# A minibinder against a phage tail assembly protein

The target was a phage tail assembly protein from Acetobacteraceae, possibly a single domain of it.

Target sequence: MTKKNVKVIKFDEIEVGGVKYDNVTVRKPTFGEKYLPQKKFKTTPPSPEEFLDYQIQLACKITDLPVEVFMQLESNVGEEIIDFLN

Starting minibinder: SREEQRKATIKLFNKFARLMVLVEKTRKNDPVLREAAIKEALRVLQQTIAAAGEPPLQGIDPNDVSEADLARMWDVGWRVPQAAEAQ

Backbone model:
């Protein structure tokens, strides 16, 4: 049974640096993890690109995936991870 | 349920935000793709607003979306999930 604040997502195998990845455990970010980086936004609201970059950085933090792995995920998998952040 | 509505709203907003990134990236070098991305972004924005239980955004012609319209779309869209999270 998946806890409400934790989810396991499976995906087609990706290899980076000799390490193979085929799933990820996603947790909810803490309040600080979610909101402190938003203080770095250049504007309010941030540009769409700055917001997406923030989401990618946060996704990598709460999954412990290298950014190189995250950027190789099929878009539906990456989107599922990002949707879980909220 | 309220939680299902919140999740649906945020999911639609994230889709809208990705489309707005595409609009930004195509600004100078692919007018056909840019026009398509703008129309889809507006359509998804209206779905986002509707999912949040709000009336549709008025005053934007989908066939003639100015830079000011795009800024307004983004400002409106940004506020929808912020309100949902504050609930």
């Amino acid at each position: 049974m998946t806890k409400k604040n934790v989810k396991v997502i499976k995906f087609d195998e990706i290899e980076v640096g000799g390490v193979k990845y085929d799933n990820v455990t996603v947790r909810k970010p803490t309040f600080g993890e979610k909101y402190l980086p938003q203080k770095k936004f250049k504007t309010t609201p941030p540009s769409p690109e700055e917001f997406l970059d923030y989401q990618i950085q946060l996704a990598c933090k709460i999954t412990d995936l290298p950014v190189e792995v995250f950027m190789q995920l099929e878009s539906n998998v990456g989107e599922e991870i990002i949707d879980f952040l909220n | 349920s309220r939680e299902e509505q919140r999740k649906a709203t945020i999911k639609l907003f994230n889709k809208f935000a990705r489309l707005m990134v595409l609009v930004e990236k195509t600004r100078k070098n692919d007018p056909v793709l840019r026009e398509a991305a703008i129309k889809e972004a507006l359509r998804v924005l209206q779905q986002t607003i509707a999912a949040a239980g709000e009336p549709p955004l008025q005053g934007i012609d989908p066939n003639d979306v100015s830079e000011a319209d795009l800024a307004r779309m983004w400002d409106v869209g940004w506020r929808v999930p912020q309100a949902a999270e504050a609930q």

All structures and binding effects described here were computational predictions, not experimental measurements.

## Helix 1 and the target's Glu49, Phe51 and Gln55

The first mutant changed lysine 25 to arginine in helix 1 of the binder, where the lysine only grazed the target's Glu49. It was predicted to grip the target more firmly than the starting design, and became the reference for the next comparison. Arg25 packed against Glu49 and formed a salt bridge with it, while the binder's Val21 gained contact with target Glu49, and its Glu24 with target Pro48. Arginine's longer reach and broad guanidinium group probably suited the carboxylate better.

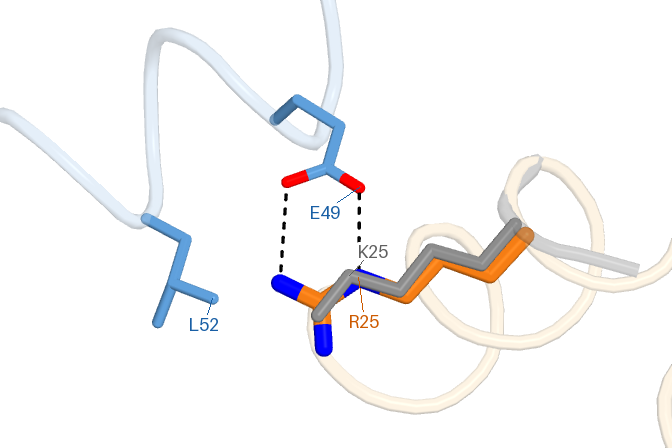
Lysine 25 to arginine near Glu49 and Leu52, with the old side chain in gray, the new one in orange and target residues in blue. Only one of the repeated predictions is pictured each time, with dashes for its possible hydrogen bonds; the discussion ignores those that don't recur across predictions.

The next mutation, phenylalanine 13 to tryptophan, enlarged a ring that rested on the target's Phe51. The predicted affinity trailed far behind that of the reference. Trp13 still met Phe51, but the binder lost hydrogen bonds from Asn14 to target Gln55 and from Glu24 to the backbone of target Glu49, along with the packing of Arg25. The larger ring may have nudged the helix out of place.

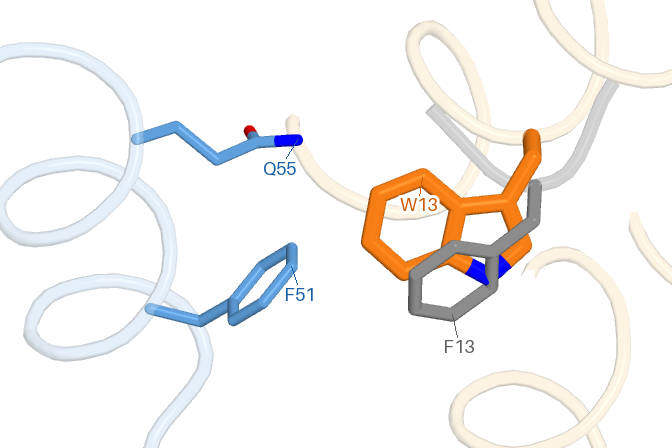
Phenylalanine 13 to tryptophan, with target Phe51 and Gln55.

Phenylalanine 13 to tyrosine was paired with glutamate 24 to glutamine. Besides hydrogen-bonding to the target backbone, Glu24 lay against target Pro48 and near the like charge of Glu49. Introducing the pair sharply lowered predicted binding. The binder shifted: Tyr13 moved from target Phe51 to Pro45, Gln24 made no lasting contact, and the binder's Trp78 left Phe51. Either mutation could have caused the movement.

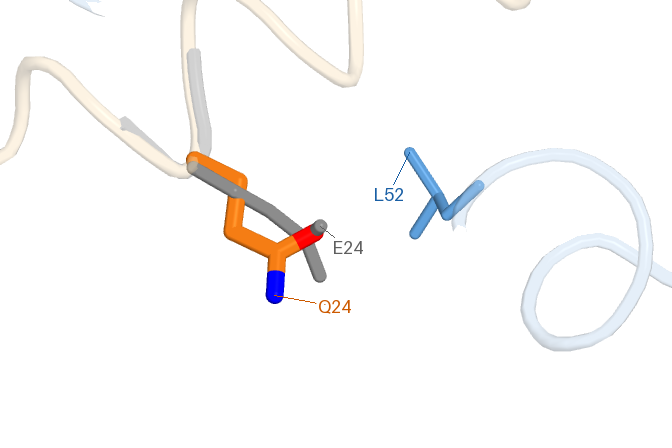
Glutamate 24 to glutamine near target Leu52, with the earlier binder overlaid on the new pose.

Another mutant combined arginine 6 to asparagine with asparagine 14 to histidine. Arg6 only brushed the target's Asn86, whereas Asn14 hydrogen-bonded to target Gln55 and Asp83. These mutations severely compromised predicted affinity. Asn6 lost touch with the target, and His14 instead packed on target Phe51 and Asn86, hydrogen-bonding to the latter. The ring was perhaps a poor substitute for the compact amide, although its effect was not isolated.

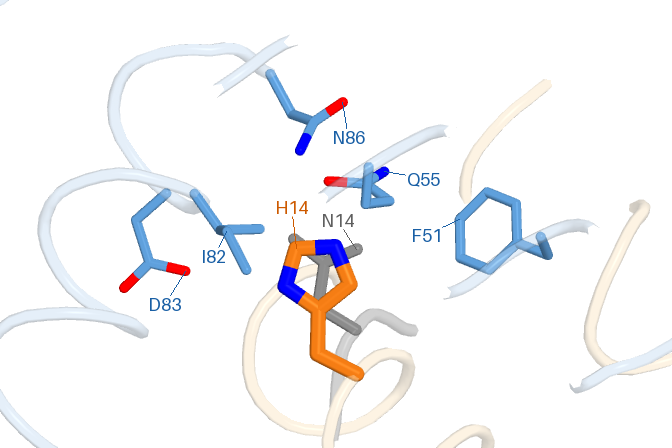
Asparagine 14 to histidine among target Phe51, Gln55, Ile82, Asp83 and Asn86.

## Both helices around the target's proline-rich loop

Arginine 25 to tyrosine, at the salt bridge to target Glu49, came with tryptophan 74 to glutamine in helix 3. Trp74 covered the target's Pro45, Ser47, Pro48 and Phe51 and hydrogen-bonded to the backbone of Pro46. The resulting binder was predicted to grip far less firmly than the reference, and no reliable binding pose emerged. Removing a charge pair and a broad aromatic surface together probably left too little to anchor it.

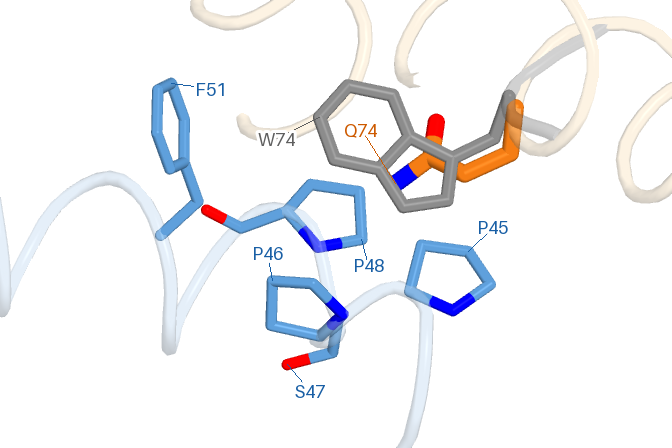
Tryptophan 74 to glutamine beside target Pro45, Pro46, Ser47, Pro48 and Phe51, with the mutant overlaid on the reference pose.

Asparagine 14 to phenylalanine, made alone, replaced the amide that bonded to target Gln55 and Asp83. The computed affinity fell far short of the reference's. Phe14 packed against the target's Phe51, Leu52, Gln55 and Ile82, but made neither hydrogen bond. The binder's Ala17 slid from target Phe51 to Leu52, and Glu24 and Arg25 lost their backbone bond and packing, respectively, at target Glu49. The extra nonpolar contact apparently could not repay the lost polar bonds and the disturbance along the helix.

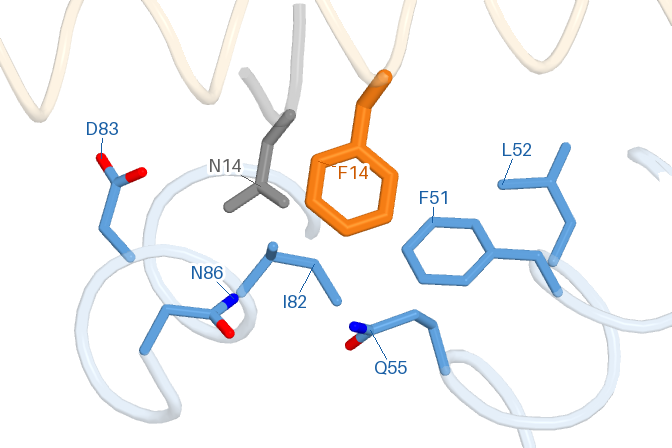
Asparagine 14 to phenylalanine among target Phe51, Leu52, Gln55, Ile82, Asp83 and Asn86.

Glutamate 24 to tyrosine altered the residue lying on target Pro48 and bonded to the backbone of Glu49. Introducing it left predicted binding essentially intact, and the reference was retained. Tyr24 kept the Pro48 contact but not the hydrogen bond. Relief from charge repulsion with Glu49 may have offset that loss.

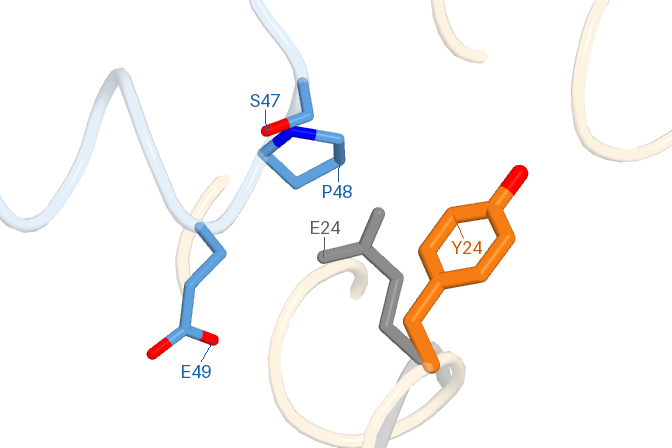
Glutamate 24 to tyrosine beside target Ser47, Pro48 and Glu49.

Arginine 72 to tyrosine and proline 81 to histidine changed two helix 3 residues that had no lasting contact with the target. The mutations boosted predicted affinity, and this mutant became the reference. Tyr72 stayed clear of the target, but His81 packed on its Phe51, which the binder's Trp74 no longer touched. The binder's Arg18 also gained packing on target Leu52 and a hydrogen bond to Gln55. The new ring contact, perhaps with a more regular helix in the absence of proline, was a plausible cause, though this pair could not establish it.

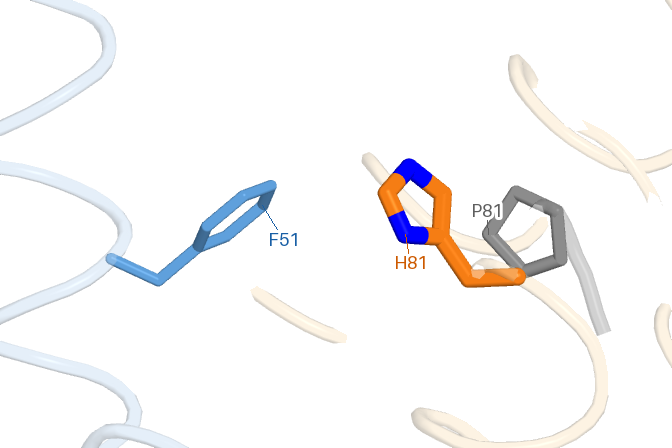
Proline 81 to histidine beside target Phe51.

## Polar and nonpolar side chains along helix 1

Glutamate 24 to serine and arginine 25 to methionine replaced both binder residues at the target's Pro48 and Glu49. They yielded a binder expected to hold the target less firmly than the reference. Ser24 hydrogen-bonded to Glu49, but Met25 made no stable contact. The binder's Arg18 traded target Leu52 and Gln55 for packing on Glu79, and Trp74 replaced His81 against target Phe51. Loss of the Arg25 salt bridge was a likely contributor.

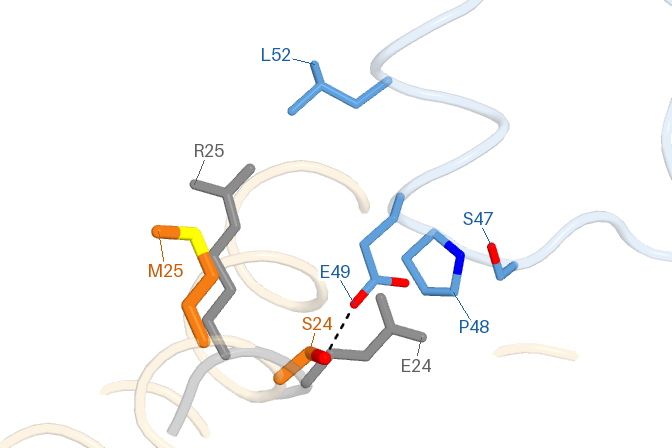
Glutamate 24 to serine and arginine 25 to methionine, with target Ser47, Pro48, Glu49 and Leu52.

Phenylalanine 13 to tyrosine was next combined with methionine 20 to leucine, at residues packing on target Phe51 and Pro48, respectively. The predicted affinity lay far below that of the reference. Both replacements kept those partners, yet the binder's Arg18 lost its bond to target Gln55, and Glu24 lost its hold on Pro48 and the Glu49 backbone. Position 13 may have lacked room for anything beyond phenylalanine, although the branched leucine could also have interfered.

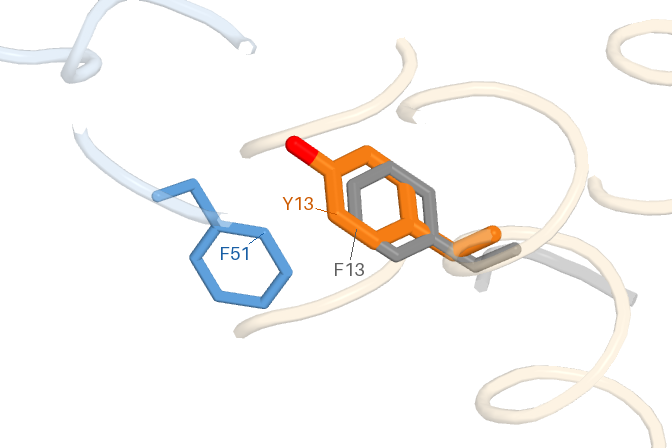
Phenylalanine 13 to tyrosine beside target Phe51.

Lysine 11 to glutamate and asparagine 14 to serine changed residues that made, respectively, a salt bridge to target Asp83 and a hydrogen bond to target Gln55. Introducing them greatly reduced modelled binding. Glu11 scarcely reached Asp83, and although Ser14 kept the Gln55 bond, the binder's Arg18 again left target Leu52 and Gln55 for packing on Glu79. Placing an acid opposite an acid was probably costly, and the shorter serine may have added to the loss.

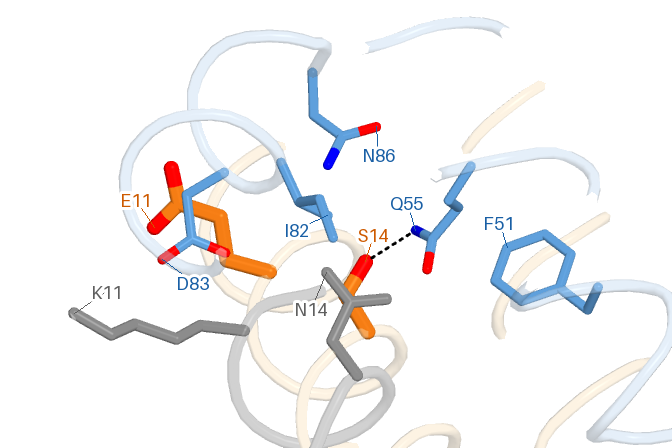
Lysine 11 to glutamate and asparagine 14 to serine, with target Phe51, Gln55, Ile82, Asp83 and Asn86.

Asparagine 14 to leucine came with alanine 17 to leucine, whose original methyl group touched target Phe51. The mutations heavily compromised predicted affinity. Leu14 exchanged the bond to target Gln55 for packing on Ile82, and Leu17 spread over target Pro48, Phe51 and Leu52. Meanwhile, the binder's Arg18 lost target Leu52 and Gln55, and Trp78 lost target Phe41. The added bulk seemed to displace existing interactions.

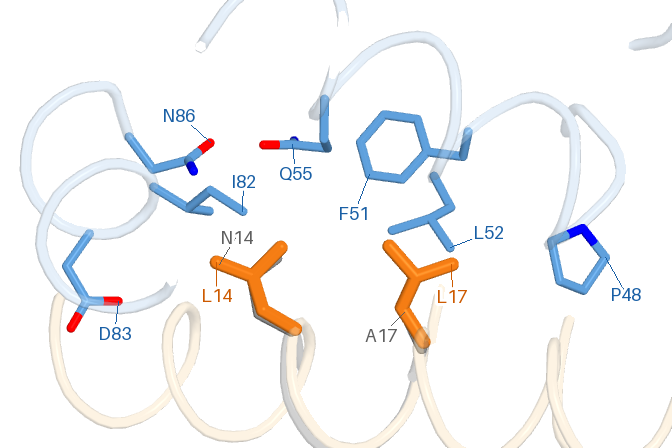
Asparagine 14 to leucine and alanine 17 to leucine, with target Pro48, Phe51, Leu52, Gln55, Ile82, Asp83 and Asn86.

Glutamate 24 to arginine reversed the charge of the residue that lay on target Pro48 and close to Glu49. This binder was predicted to grip less firmly than the reference. Arg24 packed on both and formed a salt bridge with Glu49, but the neighboring Arg25 lost its own bridge, and the binder's Arg18 lost its bond to target Gln55. The adjacent arginines probably competed for one carboxylate.

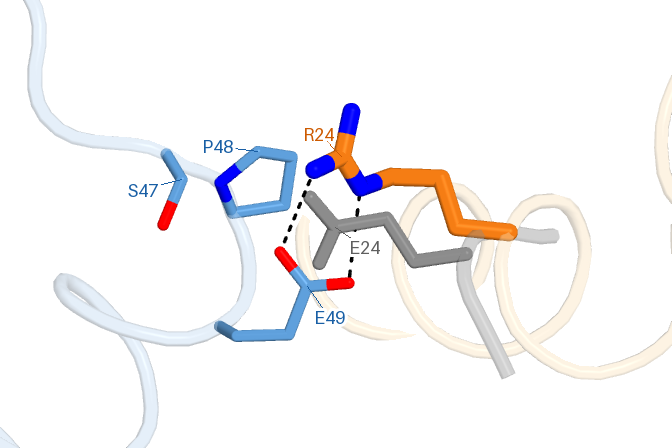
Glutamate 24 to arginine beside target Ser47, Pro48 and Glu49.

## Position 17, helix 3 and the target's Phe51

Alanine 17 to serine, against target Phe51, was combined with glutamate 85 to aspartate, at a helix 3 salt bridge to target Lys34. The predicted affinity exceeded that of the reference, which this mutant replaced. Ser17 only skimmed target Pro48 and Phe51, while Asp85 kept the bridge and added a hydrogen bond to target Asn86. The shorter acid may have been better placed to serve both partners, but the serine could also have contributed.

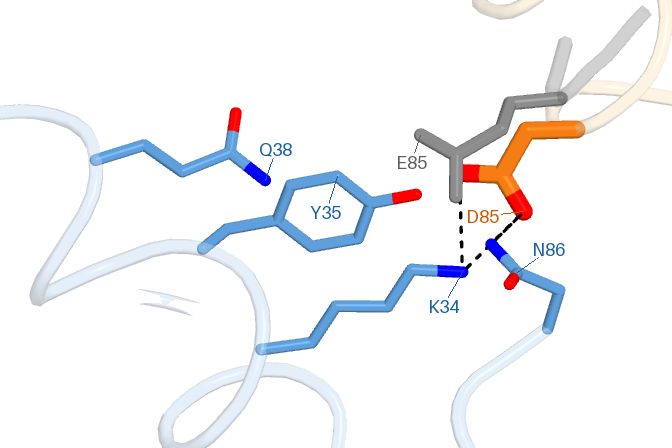
Glutamate 85 to aspartate among target Lys34, Tyr35, Gln38 and Asn86.

Serine 17 to valine accompanied tryptophan 78 to leucine. Whereas the serine made only light contact, Trp78 lay across the target's Phe41, Pro45, Pro46 and Phe51. Introducing the pair drastically lowered predicted binding and left no trustworthy pose. Leucine probably could not cover this spread of rings as the flat indole had, and valine may have crowded position 17.

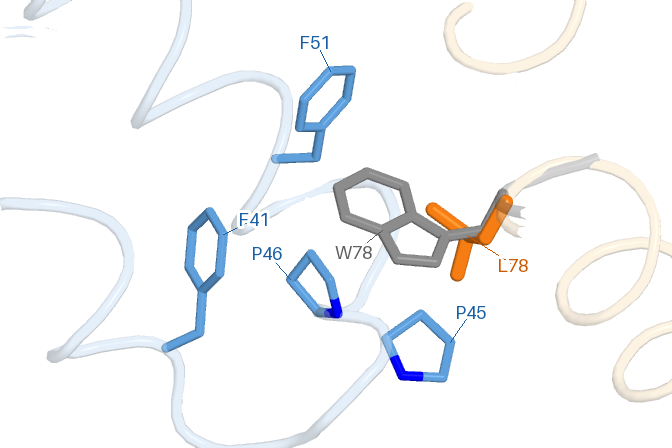
Tryptophan 78 to leucine beside target Phe41, Pro45, Pro46 and Phe51, with the mutant overlaid on the reference pose.

Arginine 6 to alanine and serine 17 to alanine trimmed residues that just reached the target, the first at Asn86 and the second at Pro48 and Phe51. The mutations weakened predicted affinity. Ala6 made no lasting contact, and Ala17 packed on Phe51. The binder's Asn14 and Asp85 gained hydrogen bonds to target Asp83 and Tyr35, respectively, but Lys11 lost its bridge to Asp83, and Arg18 left target Leu52 and Gln55. These contacts did not reveal which mutation was responsible.

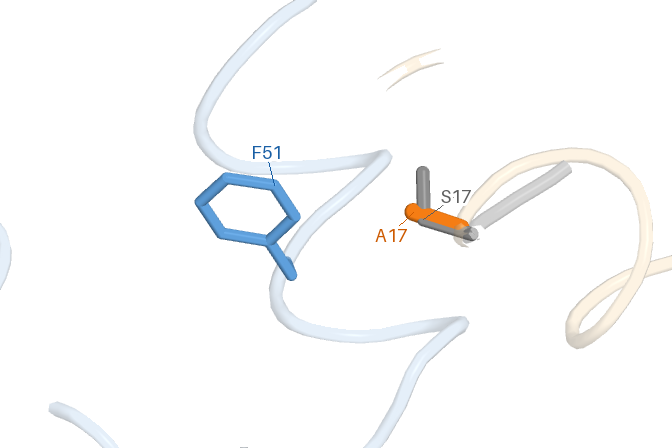
Serine 17 to alanine beside target Phe51.

Arginine 25 to valine and histidine 81 to tyrosine replaced the partners of target Glu49 and Phe51, respectively. They yielded a binder expected to grip far less firmly than the reference. Tyr81 still packed on Phe51, but Val25 lost touch with the target and the pose shifted. The binder's Lys11 lost its bridge to target Asp83, and Arg18 lost target Leu52 and Gln55. As in the other mutants lacking Arg25, the missing charge pair was a likely factor.

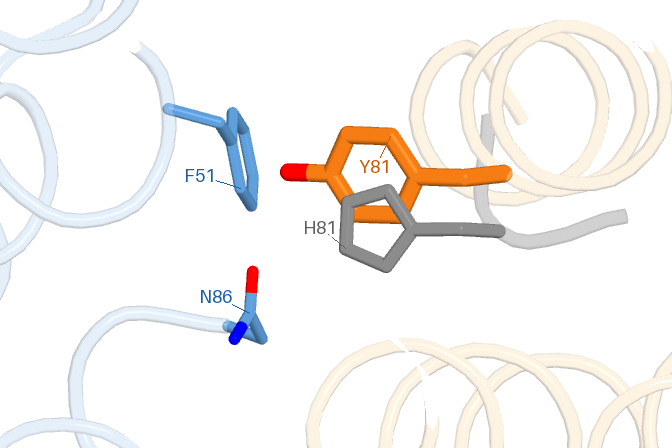
Histidine 81 to tyrosine, with target Phe51 and Asn86.

Histidine 81 to proline, made alone, restored the starting residue in place of the ring resting on target Phe51. The computed affinity dropped far below that of the reference, with no dependable pose. This isolated the value of His81 in this background, probably reflecting its ring contact, proline's tendency to distort helices, or both.

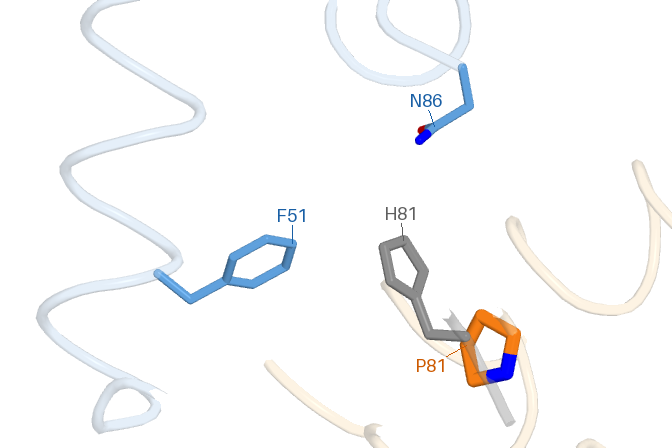
Histidine 81 to proline near target Phe51 and Asn86, with the mutant overlaid on the reference pose.

## The interface as a whole

The best design carried alanine 17 to serine, lysine 25 to arginine, arginine 72 to tyrosine, proline 81 to histidine and glutamate 85 to aspartate. It was predicted to bind far better than the starting design, with a confidently modelled interface.

Final minibinder: SREEQRKATIKLFNKFSRLMVLVERTRKNDPVLREAAIKEALRVLQQTIAAAGEPPLQGIDPNDVSEADLAYMWDVGWRVHQAADAQ

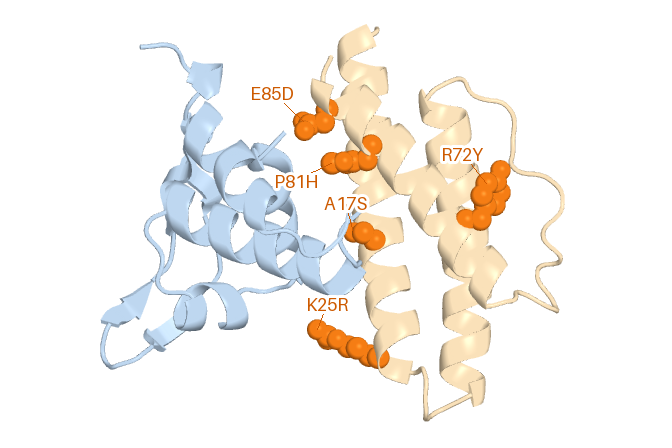
The final complex, with the target in pale blue, the binder in pale orange and side chains that differ from the start as orange spheres.

The predictions favored rings around the target's Phe51 and proline-rich loop: phenylalanine at binder position 13, tryptophans at 74 and 78, and histidine at 81. Each tryptophan was replaced only alongside another mutation, so their importance rested partly on their broad contacts. The binder's Met20 and Val21 added nonpolar packing on target Pro48.

Around this core, the predictions favored matched polar partners. The binder's Arg25, Lys11 and Arg18 paired with the target's Glu49, Asp83 and Glu79, respectively, while Asn14 and Arg18 hydrogen-bonded to target Gln55. The binder's Asp85 engaged target Lys34 and Asn86. Position 17 appeared to need a small side chain, and position 24 accepted either glutamate or tyrosine.

The predictions argued against larger rings at binder position 13, proline at 81 and a competing arginine at 24. Mutants that replaced Asn14, removed Arg25 or put an acid at 11 also fared worse, though mostly with a second mutation present. New contacts were of little predicted value when they displaced the ones already holding the helices in place.